Tuning a nanobody against a ribosome hibernation promoting factor

The target is ribosome hibernation promoting factor from Mailhella, possibly just one domain of it: MQIEVVFRNLTPSDPLKNYALKRFQKIDRMVGDEEAKLLVTLSMESNRPKVDLLLTGQDVNFAASERNDDMYAAIDLCNDRIGQQLRKASERRSQINRDTMVNALGEADE

The starting binder is a nanobody of 120 residues: QVQLQESGGGLVQPGGSLRLSCTASESINSLRYVGWYRQISGKERELVARIYLRSNSLDYSDSVKGRFTITRDNTKNTVYLQMNSLKRGDTAVYYCNALYEEGDDLDDIWGQGTQVTVSS

Modelled complex:
């Protein structure tokens, strides 16, 4: 998986970029697509930190967005949200073969 | 390896209070944050509260704002969750979670969980 970090409406920061790269590298194990791309956009919106994720690949298309007063916190919250989406998608794939009448549910923990 | 130990769960009536504790096996200086997630039966684990130990920044889920308070005691390597005005919908297993930083690695560390039951 390729990870790209982009800064919008704020001065680029190597500490923030490195933190985002380090935080999101663990998602690679969940995606399983070497051709997938994660776009991480760090921005200020309405005077508040915002982090947007776009994960794209052959069978992968997820987005997450979080705002927080602390940019590091917004990164961590986005990691939680994209991880949750990836777990849900994996569970739905396994379930589709058996029953389409029971769908769109949350999952038990691993 | 840092280990987390939760305590303070139990049975309480609606409107009651409980205080959860999460103690780290080593100094919390290596942790970026400590917080609580909860898992309501049949649902995914969700964030409840988190404290960033270096900045003291706090995050609360909307469902607990004004009722729950997260605090810390560095001398005991412990983070507390004071839960007030408890509702039946707060019934869940509560997990302590921390983000451990060592060199270039960031790892989520999880406790074993403590049951909170709000019932009359």
């Amino acid at each position: 998986m390729q990870i790209e970090v982009v800064f919008r409406n704020l001065t680029p920061s190597d500490p923030l970029k490195n933190y985002a790269l380090k935080r999101f590298q663990k998602i690679d194990r969940m995606v399983g697509d070497e051709e997938a791309k994660l776009l991480v956009t760090l921005s200020m919106e309405s005077n508040r930190p915002k982090v947007d994720l776009l994960l794209t690949g052959q069978d992968v298309n997820f987005a997450a967005s979080e705002r927080n007063d602390d940019m590091y916190a917004a990164i961590d919250l986005c990691n939680d949200r994209i991880g949750q989406q990836l777990r849900k998608a994996s569970e739905r794939r396994s379930q589709i073969n058996r029953d389409t009448m029971v769908n769109a549910l949350g999952e038990a923990d691993e | 390896q840092v280990q987390l130990q939760e305590s303070g769960g139990g049975l309480v009536q609606p409107g009651g209070s409980l205080r959860l504790s999460c103690t780290a096996s080593e100094s919390i200086n290596s942790l970026r944050y400590v917080g609580w997630y909860r898992q309501i039966s049949g649902k995914e684990r969700e964030l409840v509260a988190r404290i960033y130990l270096r900045s003291n920044s706090l995050d609360y889920s909307d469902s607990v704002k004004g009722r729950f308070t997260i605090t810390r005691d560095n001398t005991k390597n412990t983070v507390y969750l004071q839960m007030n005005s408890l509702k039946r919908g707060d019934t869940a297993v509560y997990y302590c979670n921390a983000l451990y930083e060592e060199g270039d690695d960031l790892d989520d560390i999880w406790g074993q969980g403590t049951q909170v039951t709000v019932s009359s």

The site spans a helical stretch of the target carrying Y19 and the basic K22, R23 and K26, another carrying Y72, A73, D76, L77, D80 and R87, and a loop made of N68, D69 and D70. Residues are numbered sequentially along each chain, with no antibody numbering scheme. All structures here are computed, so every effect on binding is a prediction rather than a measurement. Each trial mutates the current lead, the best binder so far, and is compared with it.

The first trial, Y52N+D104W, gives a predicted loss. In the starting binder, Y52 in CDR2 rests against target A73 and D76 and hydrogen bonds to D76, while D104 in CDR3 only grazes target K22 and Q25. The variant cannot be placed reliably on the target. Asparagine may be too small to replace the ring, or tryptophan too bulky for its spot.

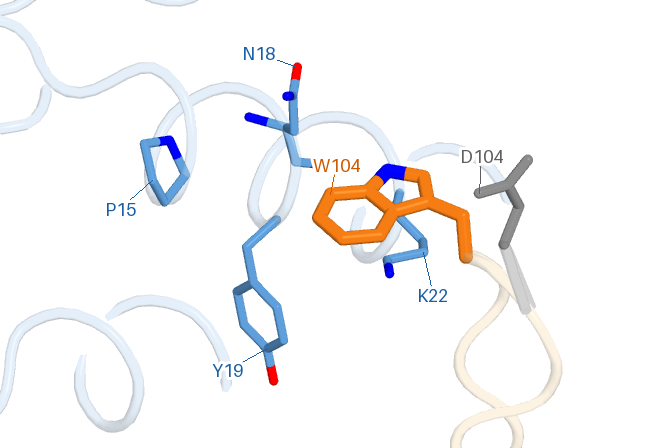
D104W laid onto the earlier pose near target P15, N18, Y19 and K22, with the old side chain in gray, the new one in orange and target residues in blue. These views use one predicted model apiece and draw its polar contacts as dashes; some don't hold up in repeat predictions, and the text doesn't count them.

With Y33D+S57T, the prediction is a loss. Y33 in CDR1 hydrogen bonds to target R23 and leans on D76, whereas S57 in CDR2 merely brushes the target loop. No dependable bound structure emerges. An aspartate at 33 could in principle pair with the arginine, but it gives up the ring and brings negative charge toward D76.

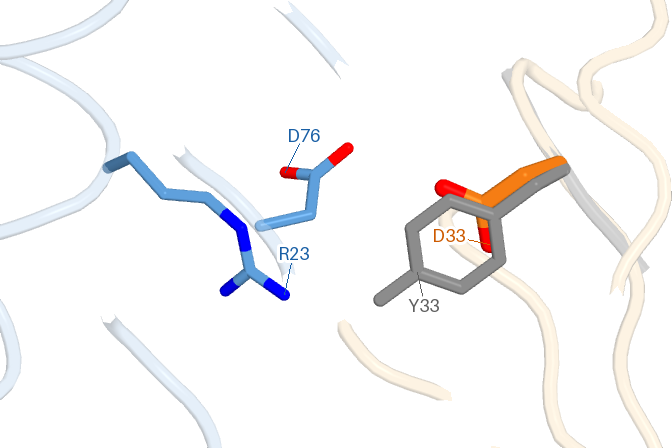
Y33D laid onto the earlier pose, with target R23 and D76.

D59E+G103Q yields a predicted gain and becomes the current lead. In CDR2, D59 hydrogen bonds to target N68; the longer E59 instead lies against L77, close to the like charge of D80. In CDR3, a glycine that hardly reaches target K22 becomes a glutamine touching P15. The whole binder shifts: Y52 adds contact with target D70 and Y72, Y33 leans on R23 instead of D76, and framework Y37 and E44 lose a hydrogen bond to D80 and packing with K88, respectively. Neither mutation can be credited alone.

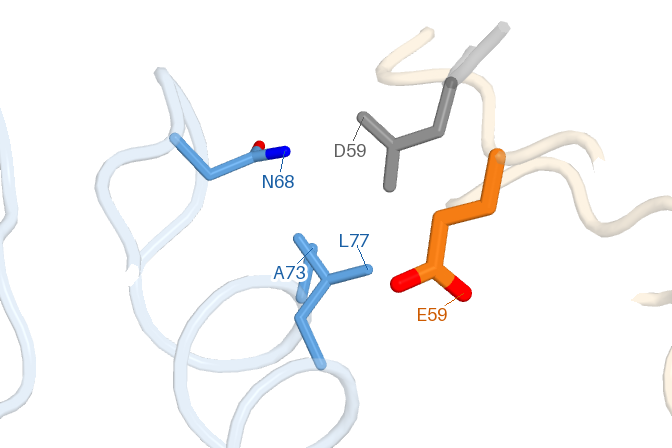
D59E with target N68, A73 and L77.

Y52L+Q103K brings a large predicted loss. Binder Y52 now lies across target D70, Y72, A73 and D76, and Q103 touches P15. The variant has no trustworthy pose. Leucine offers neither a flat ring nor a hydrogen bond to D76, and lysine adds positive charge near a basic helix, so either could be responsible.

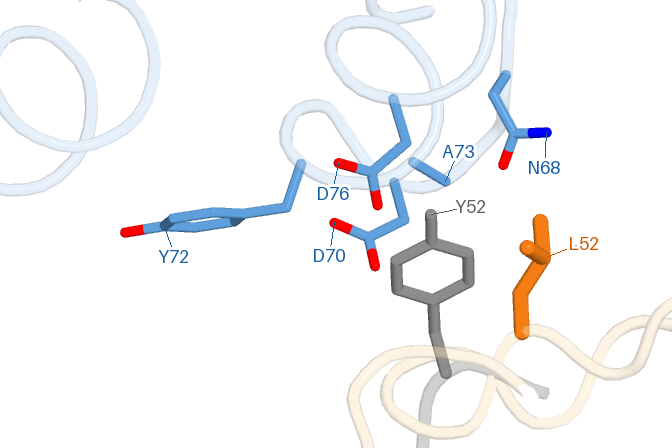
Y52L with target N68, D70, Y72, A73 and D76.

The result for Y33D+L99V is a large predicted loss. In the lead, Y33 both touches and hydrogen bonds to target R23, and L99 in CDR3 sits against Y19. No convincing complex forms in the model. Both replacements are smaller, which may leave this target helix poorly covered.

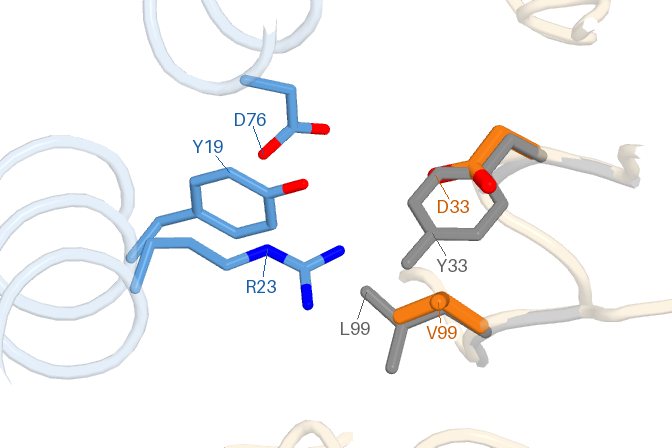
Y33D and L99V laid onto the earlier pose, with target Y19, R23 and D76.

Y33F+L58I produces a predicted gain, and both mutations carry forward. F33 keeps the ring against target R23 without the hydrogen bond, suggesting that the hydroxyl is dispensable. Position 58 in CDR2 makes no consistent target contact as either residue. Elsewhere, binder Y37 regains its hydrogen bond to target D80, L99 reaches R23, and D108 adds a salt bridge to K26. Binder Y52 lets go of D70, and L106 of Y19 and K22. The benefit may come from this resettling.

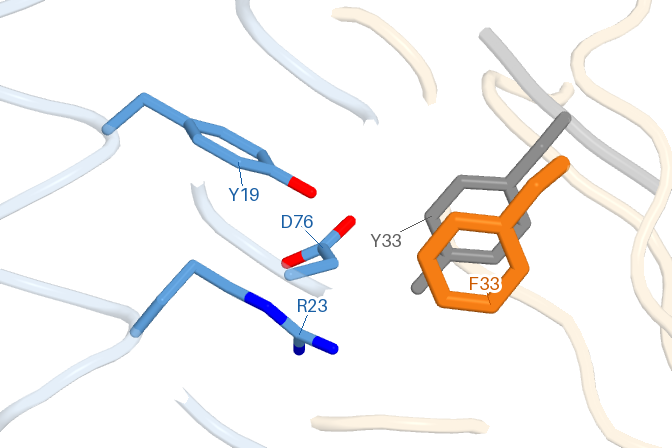
Y33F with target Y19, R23 and D76.

A large predicted loss follows Y52P+S55T. Binder Y52 covers target Y72, A73 and D76, and its CDR2 neighbor S55 nestles against D70 and hydrogen bonds to it. The variant's position is too uncertain to read. Threonine retains a hydroxyl, whereas proline removes the aromatic ring and constrains the backbone, making it the likelier cause.

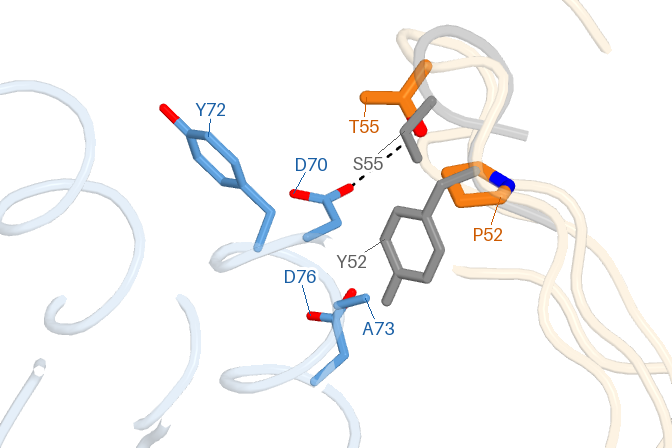
Y52P and S55T with target D70, Y72, A73 and D76.

On its own, D104G registers a predicted loss. Both aspartate and glycine only skim target K22, so the direct contacts do not explain it. Binder L106 gains contact with target Y19, K22 and R23, but S55 loses its packing with D70 and S57 its hydrogen bond to N68. A more flexible or less acidic CDR3 may seat the binder differently.

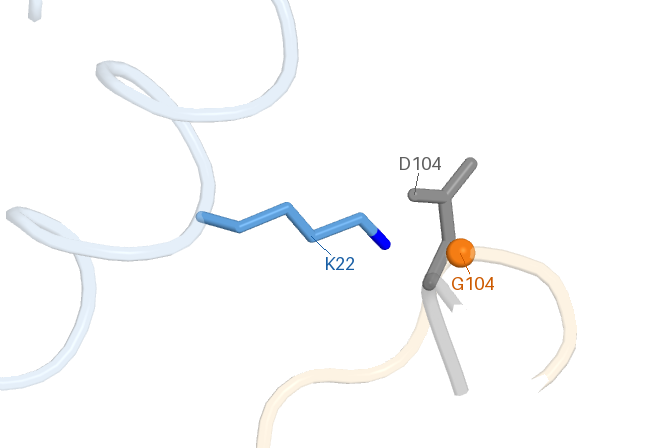
D104G with target K22.

For D108K, the model shows a large predicted loss. D108 in CDR3 forms salt bridges with target R23 and K26, and with lysine there the binder finds no reliable placement. As a single mutation, this is good evidence that the position needs to complement the basic patch: reversing the charge presumably turns attraction into repulsion.

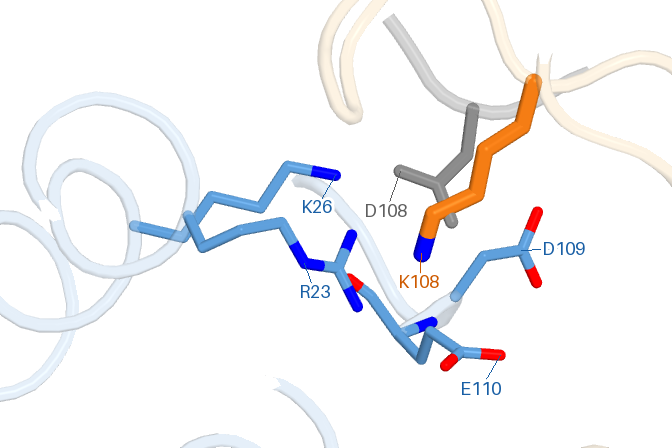
D108K with target R23, K26, D109 and E110.

E59D, a return to the starting residue, delivers a predicted gain and takes over as the current lead. Glutamate touches target L77, and aspartate keeps that contact while restoring the hydrogen bond to N68. Binder L106 picks up target K22, although F33 eases away from R23. The shorter acid seems better matched to N68, which hints that the earlier gain from D59E+G103Q owed more to the glutamine.

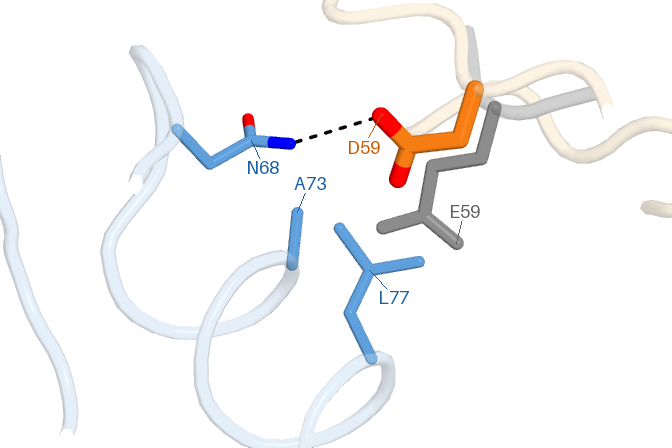
E59D with target N68, A73 and L77.

Next, F33D+S57D gives a large predicted loss. In this lead, F33 sits only loosely by target Y19, R23 and D76, and S57 hydrogen bonds to N68. The variant yields no credible pose. Each new carboxylate would lie near target acids, D76 for position 33 and D69 and D70 for position 57, so repulsion is a plausible cause.

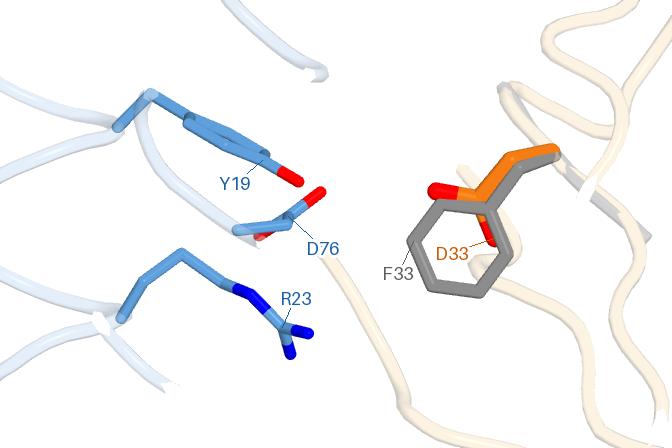
F33D laid onto the earlier pose, with target Y19, R23 and D76.

S57V+L106M earns a predicted gain, and the pair is kept. Binder position 57 trades its hydrogen bond to target N68 for snug contact with D69 and D70. In CDR3, methionine lies against target Y19 and K22 just as leucine does. Valine may fit the loop without adding charge, while flexible methionine suits an aromatic ring and the hydrocarbon stem of a lysine. The visible change is at 57, but the contributions are not separated.

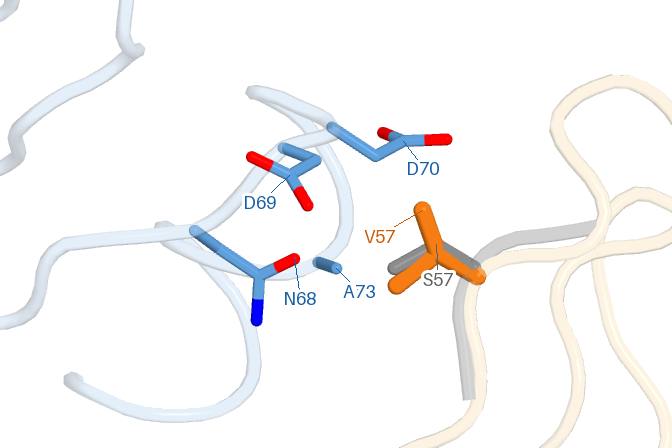
S57V with target N68, D69, D70 and A73.

S55N+L99A comes out as a large predicted loss. Binder N55 preserves the hydrogen bond to target D70 but not serine's close packing. L99 rests against target Y19 and R23, and alanine makes no lasting contact at all. Losing that hydrophobic cover is probably the greater cost, in line with the earlier variant containing L99V.

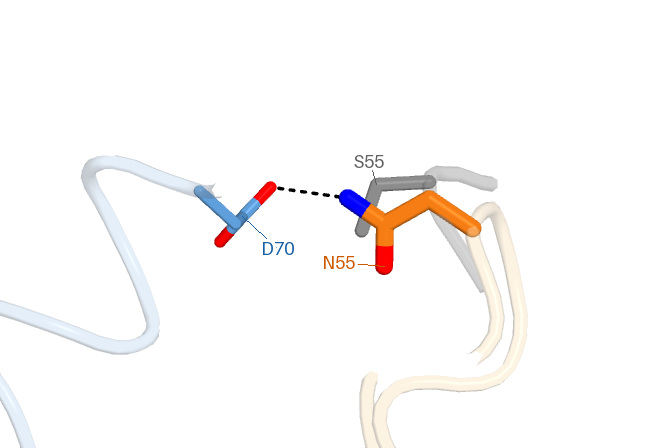
S55N with target D70.

R50K+Y52H leads to a large predicted loss. In CDR2, K50 maintains arginine's salt bridge to target D80 and packs against that residue, but comes near the like-charged R87. H52 still hydrogen bonds to target D76 and touches A73, exchanging contact with Y72 for L77. The binder adopts a different pose, so keeping the same polar partners does not guarantee the same fit.

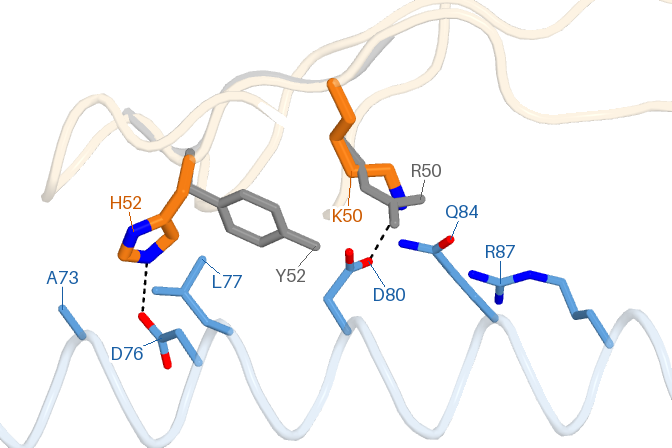
Y52H and R50K, with the old binder laid onto the new pose, beside target A73, D76, L77, D80, Q84 and R87.

With Y52S+D104E comes a large predicted loss. Binder S52 scarcely reaches target D70 and A73, giving up tyrosine's packing and its hydrogen bond to D76. E104 loses even aspartate's faint contact with target K22. Binder Y37 gains packing with D80 and R50 a salt bridge to D76, but these apparently cannot make up for the missing ring.

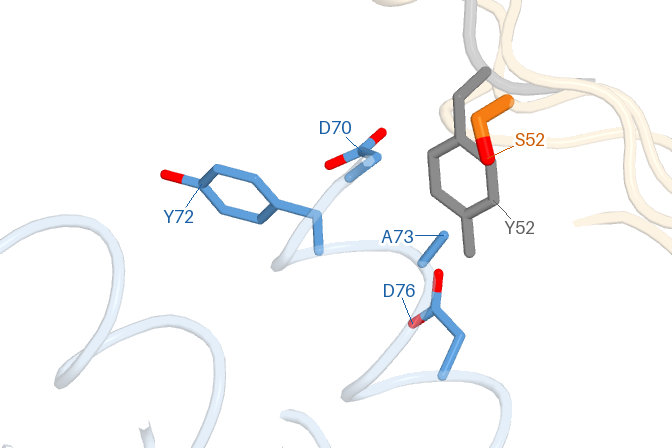
Y52S with target D70, Y72, A73 and D76.

The single mutation R50F causes a large predicted loss. Phenylalanine cannot reproduce the salt bridge from binder R50 to target D80, and the model no longer settles on a bound arrangement. This acidic surface appears to want a positive partner, which a hydrophobic ring cannot supply.

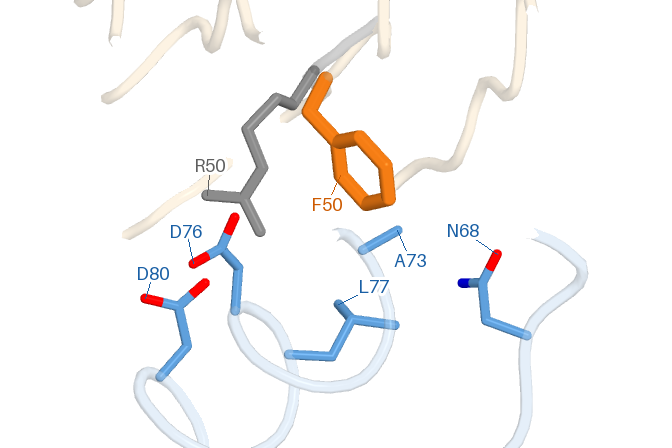
R50F laid onto the earlier pose, with target N68, A73, D76, L77 and D80.

R32I+V57H results in a predicted loss. In CDR1, R32 lies against target Y19 and Y72, while the shorter isoleucine reaches only Y19. Binder H57 hydrogen bonds to target N68 and touches D70, but leaves D69. In CDR3, Q103 gains a backbone hydrogen bond to target K22 and M106 reaches R23. Meanwhile Y52, S55 and D59 lose their packing with target D76, D70 and L77, respectively, suggesting that a looser CDR2 outweighs those additions.

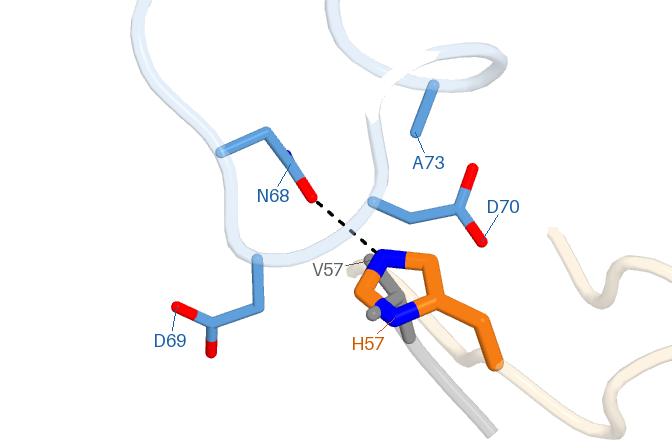
V57H with target N68, D69, D70 and A73.

The best design overall is the lead established by S57V+L106M, which differs from the start by Y33F+S57V+L58I+G103Q+L106M. It represents a large predicted gain over the starting binder, though its modeled interface is only moderately certain.

Its sequence is: QVQLQESGGGLVQPGGSLRLSCTASESINSLRFVGWYRQISGKERELVARIYLRSNVIDYSDSVKGRFTITRDNTKNTVYLQMNSLKRGDTAVYYCNALYEEQDDMDDIWGQGTQVTVSS

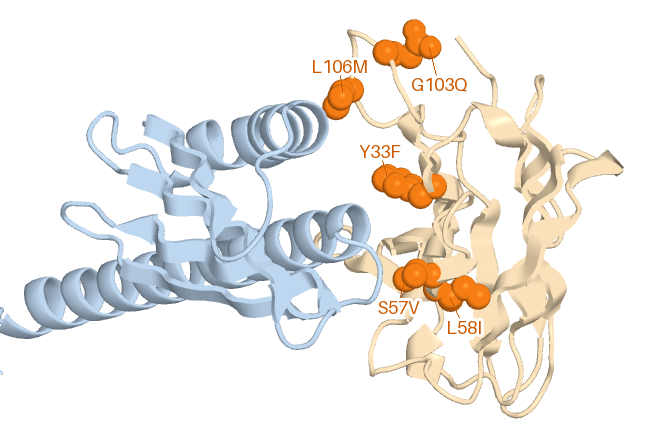
The whole final complex, with the target in pale blue, the binder in pale orange and the side chains that differ from the start as orange spheres.

The predictions favor a binder that matches both charged faces of this site: arginine at 50 for target D80, supported by a hydrogen bond from Y37, and aspartate at 108 for target R23. Between them, they favor tyrosine at 52 to cover target Y72, A73 and D76, an aromatic ring at 33 beside R23, and side chains long enough to reach target Y19, namely R32, L99 and M106. Along the target loop, compact residues do best, with serine at 55, valine at 57 and aspartate at 59.

The clearest things to avoid, each tested alone, are a positive charge at binder 108, a hydrophobic ring at 50, glycine at 104 and the longer acid at 59. The models also argue against replacing Y52, shortening L99 or placing aspartate at 33, although those changes are only ever seen alongside another mutation.